# VH/VL binder against a Planctomycetota anti-sigma factor antagonist

## The covered surface

The binder covers a mostly helical face of an anti-sigma factor antagonist from Planctomycetota, where a greasy strip runs between polar and charged residues. The binder is an antibody Fv, with VH and VL sharing the surface. All structures and binding outcomes on this page are computed; none is measured.

Target sequence: MTDAASVTVEQVGDASLVRLSAKRFDAESFDVLTRKLYHMIDREGCRKVVLNLQDVHYLFSESVGLLVGLEKRIKRSGCQLRLCGLRPTVRQTLEISQLHDLFEIHEDEAAALKGF

Starting design, VH and VL: VH: DVQLQESGPSLVKPSQTLSLTCSVTGDSITLSLYSWIRKFPGNRLEYMGYVNQEGETYYNPSLKSRISITRDTSKNQYYLDLNSVTTEDTATYYCANILSSYWGQGTLVTVSA VL: DIVLTQSPATLSVTPGNSVSLSCRASQSIHNLVHWYQQKSHESPRLLIKFSFRRHSGIPSRFSGSGSGTDFTLSINSVETEDFGMYFCQQMRFGRYTFGGGTKLEIK

Predicted complex (target, then binder):
């Protein structure tokens, strides 16, 4: 697995399934993610986003703040955000930060897409 | 609830090493990033450094050659060593988990001959 | 290295009035700013995390805004318990630095 961040997007019905390939969710991977994601929202009218973080092993304070900002921006755009694939360490970081309830979290992509 | 408690000497002589301990209860120090911060007379705060979940450290460049942060996971404690102190190092020292906003009560360390 | 500049250094206000405190970063830090209050002889108290999210238990008269380089803490209808020091802190690039602080005092 490389340290360089990459993002893939798959359309599933009217939802966008976004996969972040980065071991550390830092400012660089956030810039890659948001450039792609905001283009989709602004140009293509995306209303439902599933963000798969299964490749992410670590969330730092920076990472947590970036996710909070992302959730706010997506909600302001009239979009819904679901997270999936959180490793236990990542989920625990959100819980310690008292932010896990801010996000709708599902086990995997299939669960996150169900009823979406 | 997580609690943090600083301990160590309140008086240190110039040129000596200032050594402080932070005892953490209510959570494991391997689950989050733990920091040292100090407040100078005149109310300026300085972030000194951290030890993260993996045991990796970061030090403020202004302190780079003088600071060491270590931990003992079996005691759930982490430590500050600041070498070659001067009177300018007189401050209240805090241990903290900034992301969850758990702070110790602070310990005043005076550097004086 | 990222520098945070807080202004004004001192802000005098009559209780009941509203104020805004400024924090400017020397380079973009996205929303990666916390705001703290510190009263004499107390540990810092987290007010606002990540520029805009109020910490649990913080009164709604406190709010934060900004992204990039310019950040604001607003206190609507200042109360007597609000007087003290206010600090912004940034977290970008795994580095945590504080601003110089703003003293909020009674006019």
């Amino acid at each position: 697995m490389t340290d360089a961040a990459s993002v893939t997007v798959e359309q599933v019905g009217d939802a966008s399934l976004v996969r972040l390939s980065a071991k550390r969710f830092d400012a660089e991977s956030f810039d890659v993610l948001t450039r792609k994601l905001y283009h989709m929202i602004d140009r293509e009218g995306c209303r439902k986003v599933v963000l798969n973080l299964q490749d992410v092993h670590y969330l730092f304070s920076e990472s947590v703040g970036l996710l909070v900002g992302l959730e706010k921006r997506i909600k302001r755009s009239g979009c819904q955000l679901r997270l999936c694939g959180l490793r236990p360490t990542v989920r625990q970081t959100l819980e310690i930060s008292q932010l896990h309830d801010l996000f709708e979290i599902h086990e995997d992509e299939a669960a996150a897409l169900k009823g979406f | 609830d997580v609690q943090l408690q600083e301990s160590g000497p309140s008086l240190v002589k110039p040129s000596q090493t200032l050594s402080l301990t932070c005892s953490v209860t209510g959570d494991s120090i391997t689950l989050s990033l733990y920091s040292w911060i100090r407040k100078f007379p005149g109310n300026r705060l300085e972030y000194m450094g951290y030890v993260n979940q993996e045991g990796e450290t970061y030090y403020n460049p202004s302190l780079k050659s003088r600071i060491s942060i270590t931990r003992d996971t079996s005691k759930n404690q982490y430590y500050l060593d600041l070498n070659s102190v001067t009177t300018e190092d007189t401050a209240t020292y805090y241990c903290a988990n900034i992301l969850s906003s758990y702070w110790g009560q602070g310990t005043l360390v005076t550097v004086s001959a | 290295d990222i520098v945070l500049t807080q202004s004004p250094a001192t802000l005098s206000v009559t209780p009941g009035n509203s104020v805004s405190l400024s924090c400017r970063a020397s380079q973009s830090i996205h929303n990666l700013v916390h705001w703290y209050q510190q009263k004499s002889h107390e540990s810092p108290r987290l007010l606002i995390k990540f520029s805009f999210r109020r910490h649990s238990g913080i009164p709604s008269r406190f709010s934060g805004s900004g992204s990039g380089t310019d950040f604001t803490l607003s206190i609507n209808s200042v109360e007597t318990e609000d007087f003290g020091m206010y600090f912004c802190q940034q977290m970008r690039f795994g580095r945590y630095t504080f601003g110089g602080g703003t003293k909020l005092e009674i006019k």

Numbering runs sequentially along each chain as shown. Binder residues carry the label VH or VL; the others belong to the target.

The middle of the site is target V64, G65, L66 and V68, with I96, L99 and L102 alongside. In the starting model VL covers most of this strip: VL L32 lies over E62, G65 and L66, while VL F50 reaches V64, G65, V68 and L99. VH holds the rim, where VH E54 meets Y58 and VH E56 forms a salt bridge with R24. VH L99 sits against S61 and S97.

Each mutant below is compared with the working design, which is replaced only when a mutant is predicted to bind better.

## VH loops near Y58 and S61

The first mutant combines VH L31I, VH L99F and VL F52N. Binding-wise, it is predicted to be severely impaired, so the starting design stays in place. Before the change, VH L99 lies against target S61 and S97, VL F52 covers V68 and K72, and VH L31 only grazes Q92. Afterwards none of the three side chains settles reliably on the target. One possible reason is that the bulkier phenylalanine at VH 99 fits poorly, but the three mutations come together and the blame cannot be divided.

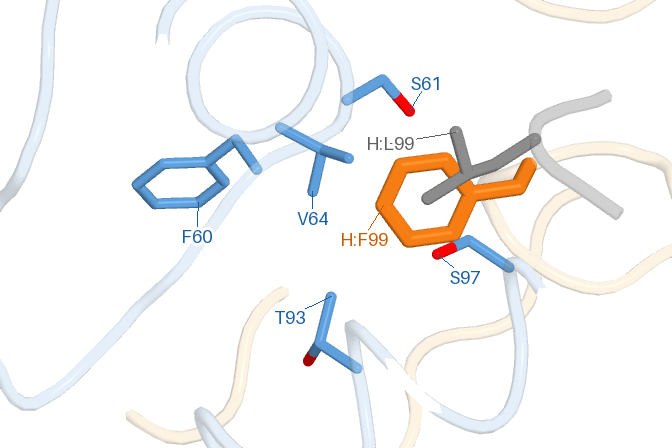
VH L99F near target F60, S61, V64, T93 and S97, with the old side chain in gray, the new one in orange and the target's residues in blue. Throughout, dashed lines are the polar contacts of just the one model drawn; a bond that most other predictions lack is treated as absent in the text.

The next mutation is VH E54I, in CDR-H2. Relative to the working design, it is likely beneficial for binding the target, and it is carried forward. VH E54 both hydrogen-bonds to target Y58 and rests against it; VH I54 keeps only the packing. VL Y96 also loses its contacts with S61. The prediction improves despite these losses, perhaps because an uncharged side chain suits the aromatic ring of Y58 better than a charged one.

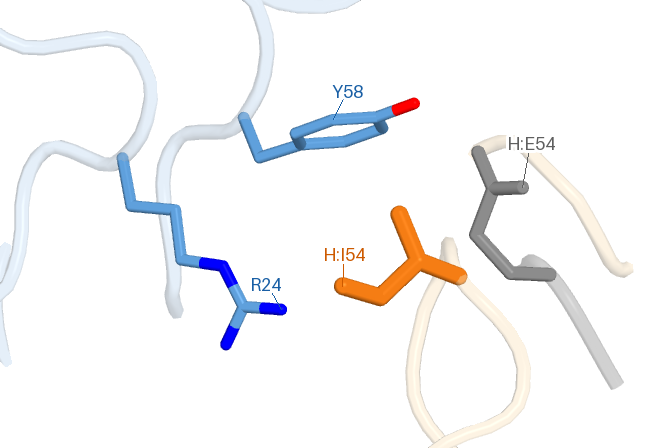
VH E54I beside target R24 and Y58.

VL F93N swaps a large aromatic residue in CDR-L3 for a small polar one. According to the structural model, it leaves binding to the target unaffected, and the working design keeps VL F93. The contact here is a hydrogen bond from the backbone of VL residue 93 to target E62, and it is present before and after. That probably explains the tolerance, since the side chain is not what makes the bond.

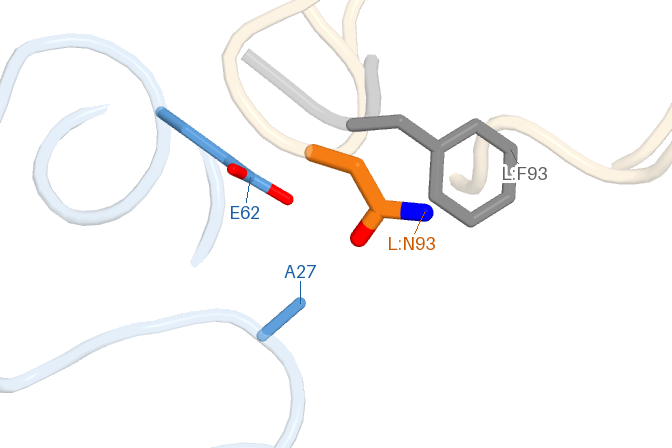
VL F93N near target A27 and E62.

VH L33E puts a negative charge in CDR-H1. Here's what it is predicted to do to this binder: it raises affinity, and the mutant becomes the working design. VH L33 hardly meets target S61, whereas VH E33 hydrogen-bonds to it. VL K49 also comes to rest on target L99. A polar side chain is plausibly a better partner for serine than a greasy one.

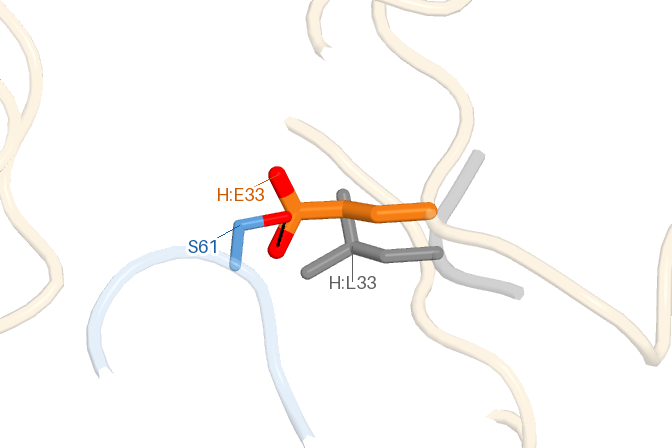
VH L33E facing target S61.

## CDR-L2 over V64 and V68

VL F50T trims an aromatic residue in the middle of the site. It is likely a setback, and the working design keeps VL F50. The phenylalanine spreads over target V64, G65, V68 and L99; the threonine touches only V68. VH S100 also loses its packing on I96. The likely reason is size: threonine is too small to cover the same hydrophobic patch.

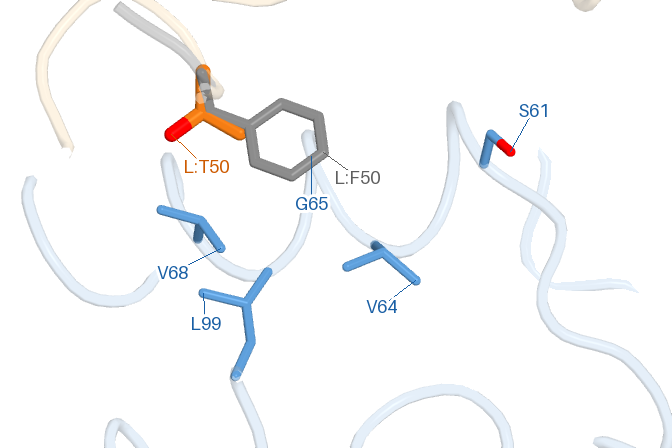
VL F50T over target S61, V64, G65, V68 and L99.

VL F52P changes another phenylalanine in the same loop. Binding-wise, the mutant is predicted to be unchanged, so VL F52 stays. The original ring lies on target V68 and K72, and the proline merely brushes K72. The contacts alone do not explain why so much lost packing costs nothing, though this ring may contribute less than its contacts suggest.

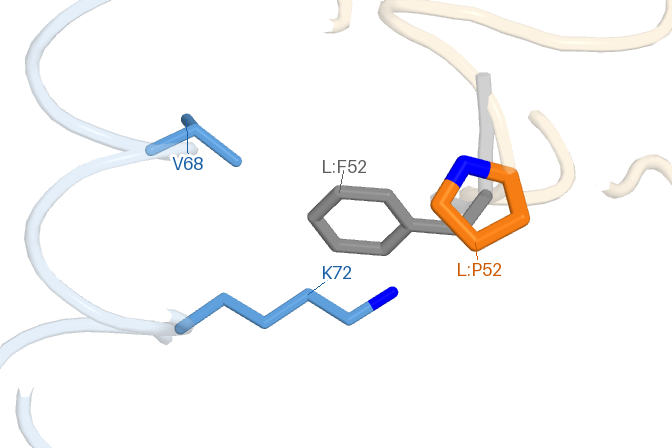
VL F52P near target V68 and K72.

The next mutant joins VH L31I, VH N52G and VL F52V. Relative to the working design, the trio is likely detrimental to binding the target, and it is dropped. VH residue 31 shifts from I96 to Q92. VH N52 rests on target F60, but glycine has no side chain to do so, and VL V52 loses the hold on V68 and K72. Elsewhere, VH Q53 leaves F60, VH E56 loses its salt bridge with R24, and VL H30 leaves L66. VH E33 gains a hydrogen bond to the backbone of S61. The widespread loss of contact probably outweighs that gain, but no single mutation can be held responsible.

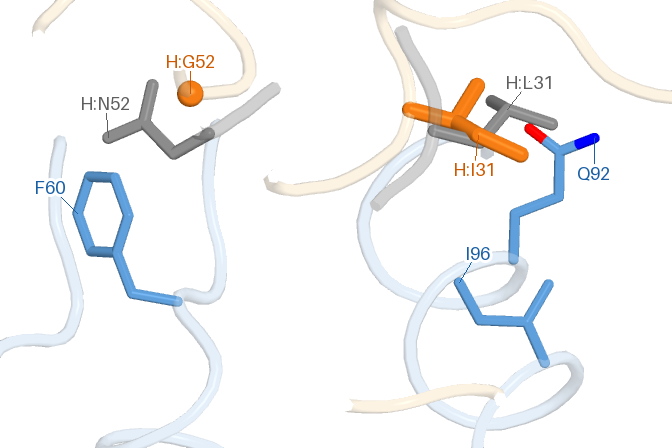
VH L31I and VH N52G near target F60, Q92 and I96.

## CDR-L3 and the VH rim

VL M91L exchanges one hydrophobic residue for another. According to the structural model, it leaves binding to the target unaffected, and the methionine remains. Both side chains make only slight contact with target S61 and E62. The swap is close in size and greasiness, which fits the flat result. A salt bridge between VL R92 and E62 disappears without a visible penalty.

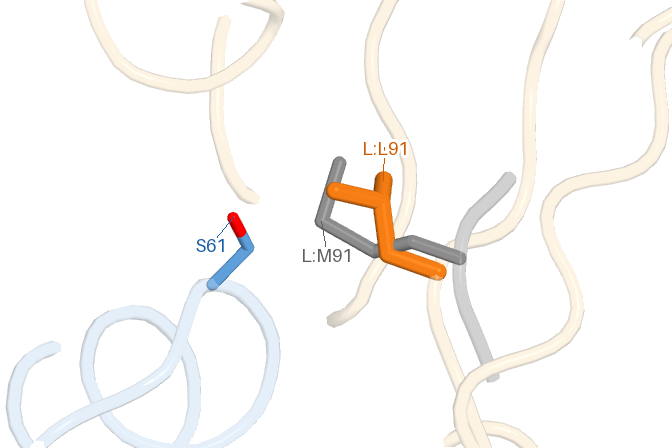
VL M91L near target S61.

VH L31N tests a polar residue in CDR-H1. Here's what it is predicted to do to this binder: it keeps affinity unchanged, and the working design retains VH L31. The leucine lies against target I96, while the asparagine turns to Q92. A polar residue beside the polar Q92 may make up for the lost greasy contact.

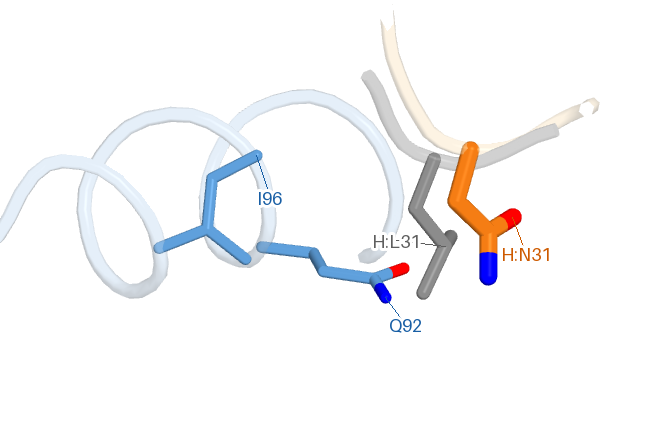
VH L31N between target Q92 and I96.

VL F93N is now tried with VH I54 and VH E33 in place. It is likely a wash, and VL F93 stays. The backbone hydrogen bond from VL residue 93 to target E62 again survives the change. VH E33 meanwhile packs on S61 and adds a hydrogen bond to its backbone, yet the prediction does not move. The preserved backbone bond remains the simplest explanation for the tolerance at VL 93.

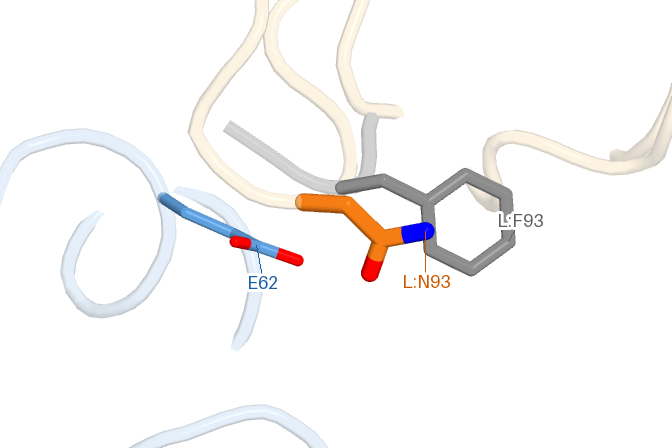
VL F93N beside target E62, in the design carrying VH E33.

VH I54T returns to the position facing Y58. Binding-wise, the mutant is predicted to be unchanged, so VH I54 is kept. Isoleucine and threonine both rest against target Y58. Since both are uncharged, and both follow a glutamate that was predicted to be weaker here, the absence of charge may matter more than how greasy the side chain is.

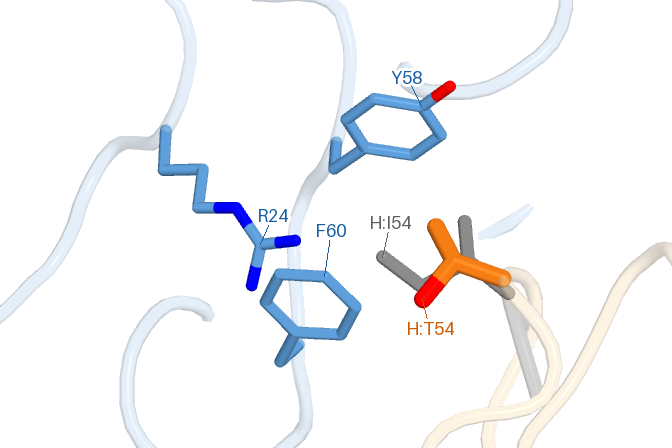
VH I54T near target R24, Y58 and F60.

## CDR-L1 along G65 and L66

The next mutant carries VH Q53T, VL N31W and VL R53F. Relative to the working design, the combination is likely neutral for binding the target, and it is not adopted. VH Q53 gives up packing on F60 and a hydrogen bond to the backbone of L59; the threonine barely reaches Y58 and F60. VL W31 keeps the hydrogen bond to the backbone of G65 and spreads over F30, G65, L66 and G69. VL F53 adds V68 and K72 to the original contacts with L99 and L102. However, VL H30 loses L66, and VL F50 and VL F52 both lose V68. Gains and losses may offset each other, though the individual effects stay hidden.

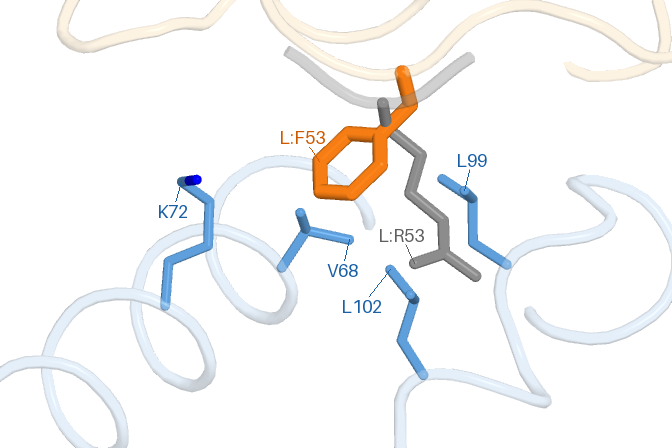
VL R53F near target V68, K72, L99 and L102.

VL N31L takes position 31 alone. According to the structural model, it leaves binding to the target unaffected, and VL N31 stays. The asparagine hydrogen-bonds to the backbone of target G65; the leucine instead packs on V68, G69 and K72. At the same time, VL H30 leaves L66, VL K49 leaves L99 and VL F50 leaves V68. The new greasy contact probably just pays for what is lost.

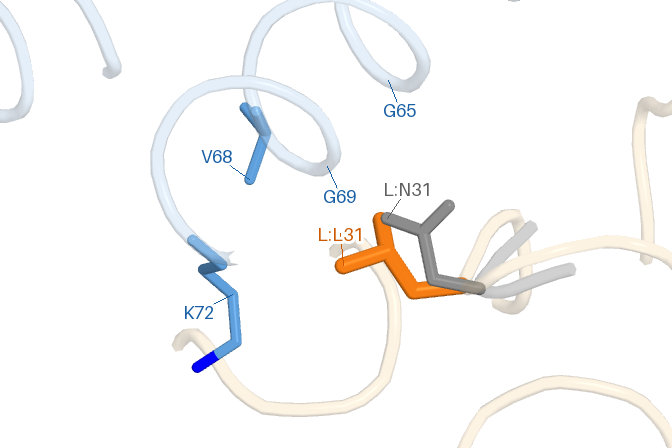
VL N31L near target G65, V68, G69 and K72.

VL Y96Q removes an aromatic ring from CDR-L3. Here's what it is predicted to do to this binder: it keeps affinity unchanged, and VL Y96 remains. In the working design the tyrosine only skims target S61 and E62, and the glutamine makes no lasting contact, so there is little to lose. Around it, VH E33 gains contacts with F60 and S61, while VH L99 leaves V64, VH S100 leaves I96 and VL R92 drops its salt bridge with E62.

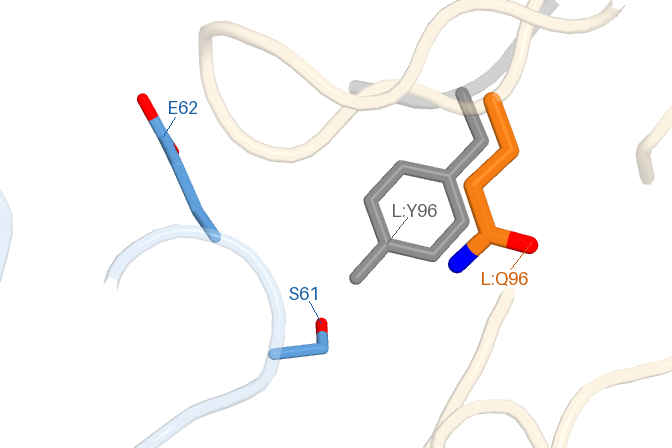
VL Y96Q near target S61 and E62.

VL L32V shortens a hydrophobic side chain at the centre of CDR-L1. It is likely a setback, and the leucine is kept. VL L32 covers target E62, G65 and L66; VL V32 holds only G65. Contacts from VL H30 to L66, VL K49 to L99 and VL F50 to V68 go as well. Valine is smaller than leucine, which plausibly leaves this patch less well filled.

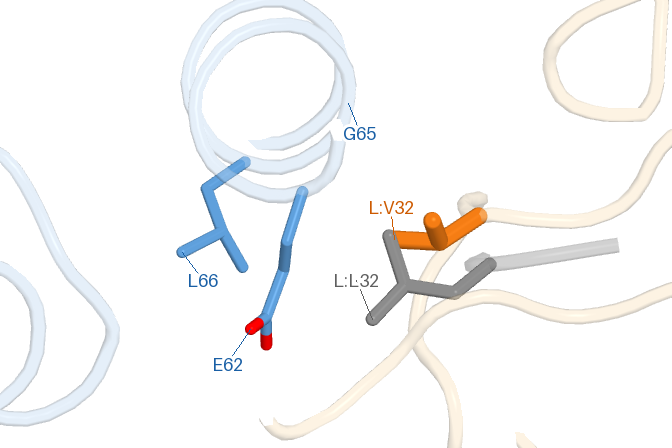
VL L32V over target E62, G65 and L66.

The next mutant combines VL V33L, VL H55E and VL F93N. Binding-wise, it is predicted to be unchanged, and the working design stands. VL residue 33 has no lasting target contact in either form, and VL H55 only brushes Q98 before glutamate loses even that. The backbone bond from VL residue 93 to E62 persists. VH D27 and VH S32 gain packing on I96, and the backbone of VH L31 bonds to T93, while VH S100 leaves I96. The mutated positions contribute little through their side chains, which fits the result.

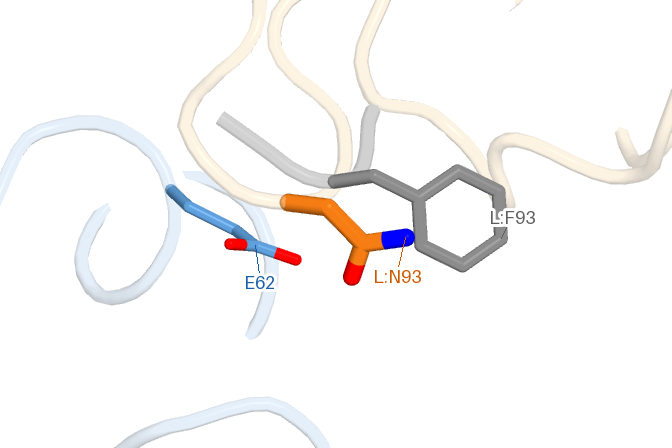
VL F93N beside target E62, in the mutant that also carries VL V33L and VL H55E.

Another mutant brings together VH Y34N, VL H30R and VL F93N. Relative to the working design, the trio is likely beneficial for binding the target, and all three mutations are carried forward. VL H30 rests on target L66; VL R30 keeps that contact, adds F30 and forms a salt bridge with D31. VH residue 34 touches nothing on the target before or after, and VL N93 keeps the backbone bond to E62. VH E33 also gains contacts with F60 and S61, while VL R53 leaves L102 and VL R92 loses E62. The opposite charges of arginine and D31 offer a likely reason, but VL H30R is never isolated from VH Y34N.

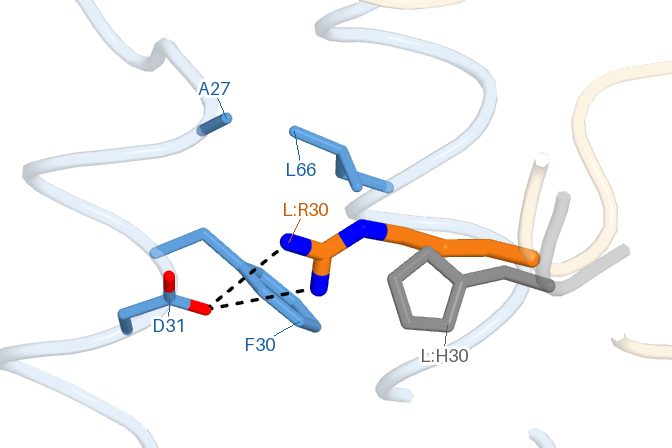
VL H30R near target A27, F30, D31 and L66.

## The final design

The last working design is the overall best. It carries VH L33E, VH Y34N, VH E54I, VL H30R and VL F93N, and is predicted to bind far better than the starting design.

Final design, VH and VL: VH: DVQLQESGPSLVKPSQTLSLTCSVTGDSITLSENSWIRKFPGNRLEYMGYVNQIGETYYNPSLKSRISITRDTSKNQYYLDLNSVTTEDTATYYCANILSSYWGQGTLVTVSA VL: DIVLTQSPATLSVTPGNSVSLSCRASQSIRNLVHWYQQKSHESPRLLIKFSFRRHSGIPSRFSGSGSGTDFTLSINSVETEDFGMYFCQQMRNGRYTFGGGTKLEIK

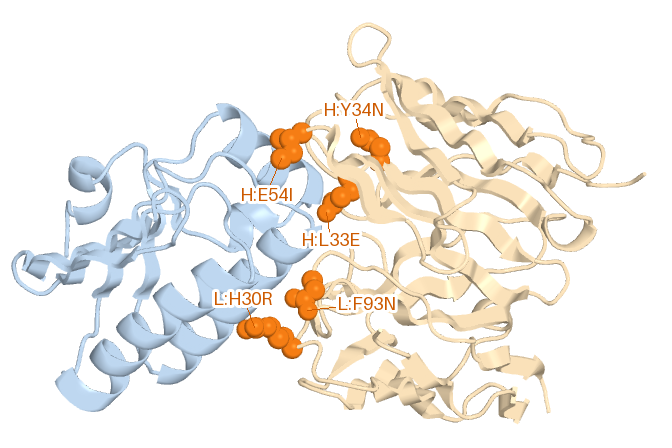
The whole final complex, with the target in pale blue, the binder in pale orange and the side chains that differ from the start as orange spheres.

## What this target wants from a binder

The predictions favor a broad hydrophobic centre on VL. At VL 50, a large aromatic residue is preferred to threonine over V64, G65, V68 and L99. At VL 32, leucine is preferred to valine over E62, G65 and L66. Shrinking either side chain is the clearest thing to avoid.

Around that centre, the predictions favor matching the target's polarity. Glutamate suits VH 33, facing S61. An uncharged residue suits VH 54, against Y58, with isoleucine and threonine about equal. Arginine at VL 30 looks promising beside D31, although its support comes from a combined mutant. VH E56 and R24 form a salt bridge worth keeping, but VH 56 itself is never mutated.

Other positions look forgiving. VL 93 accepts phenylalanine or asparagine, probably because its backbone makes the bond to E62. VL 31 accepts leucine as well as asparagine, VL 91 accepts leucine, and VL 96 accepts glutamine. VL 52 tolerates proline alone; asparagine and valine there appear only in losing combinations. Likewise, VH 31 tolerates asparagine alone, while isoleucine is seen only in losing trios. VH L99F and VH N52G also belong to those trios, so caution is sensible at both positions, but neither is shown to be harmful alone.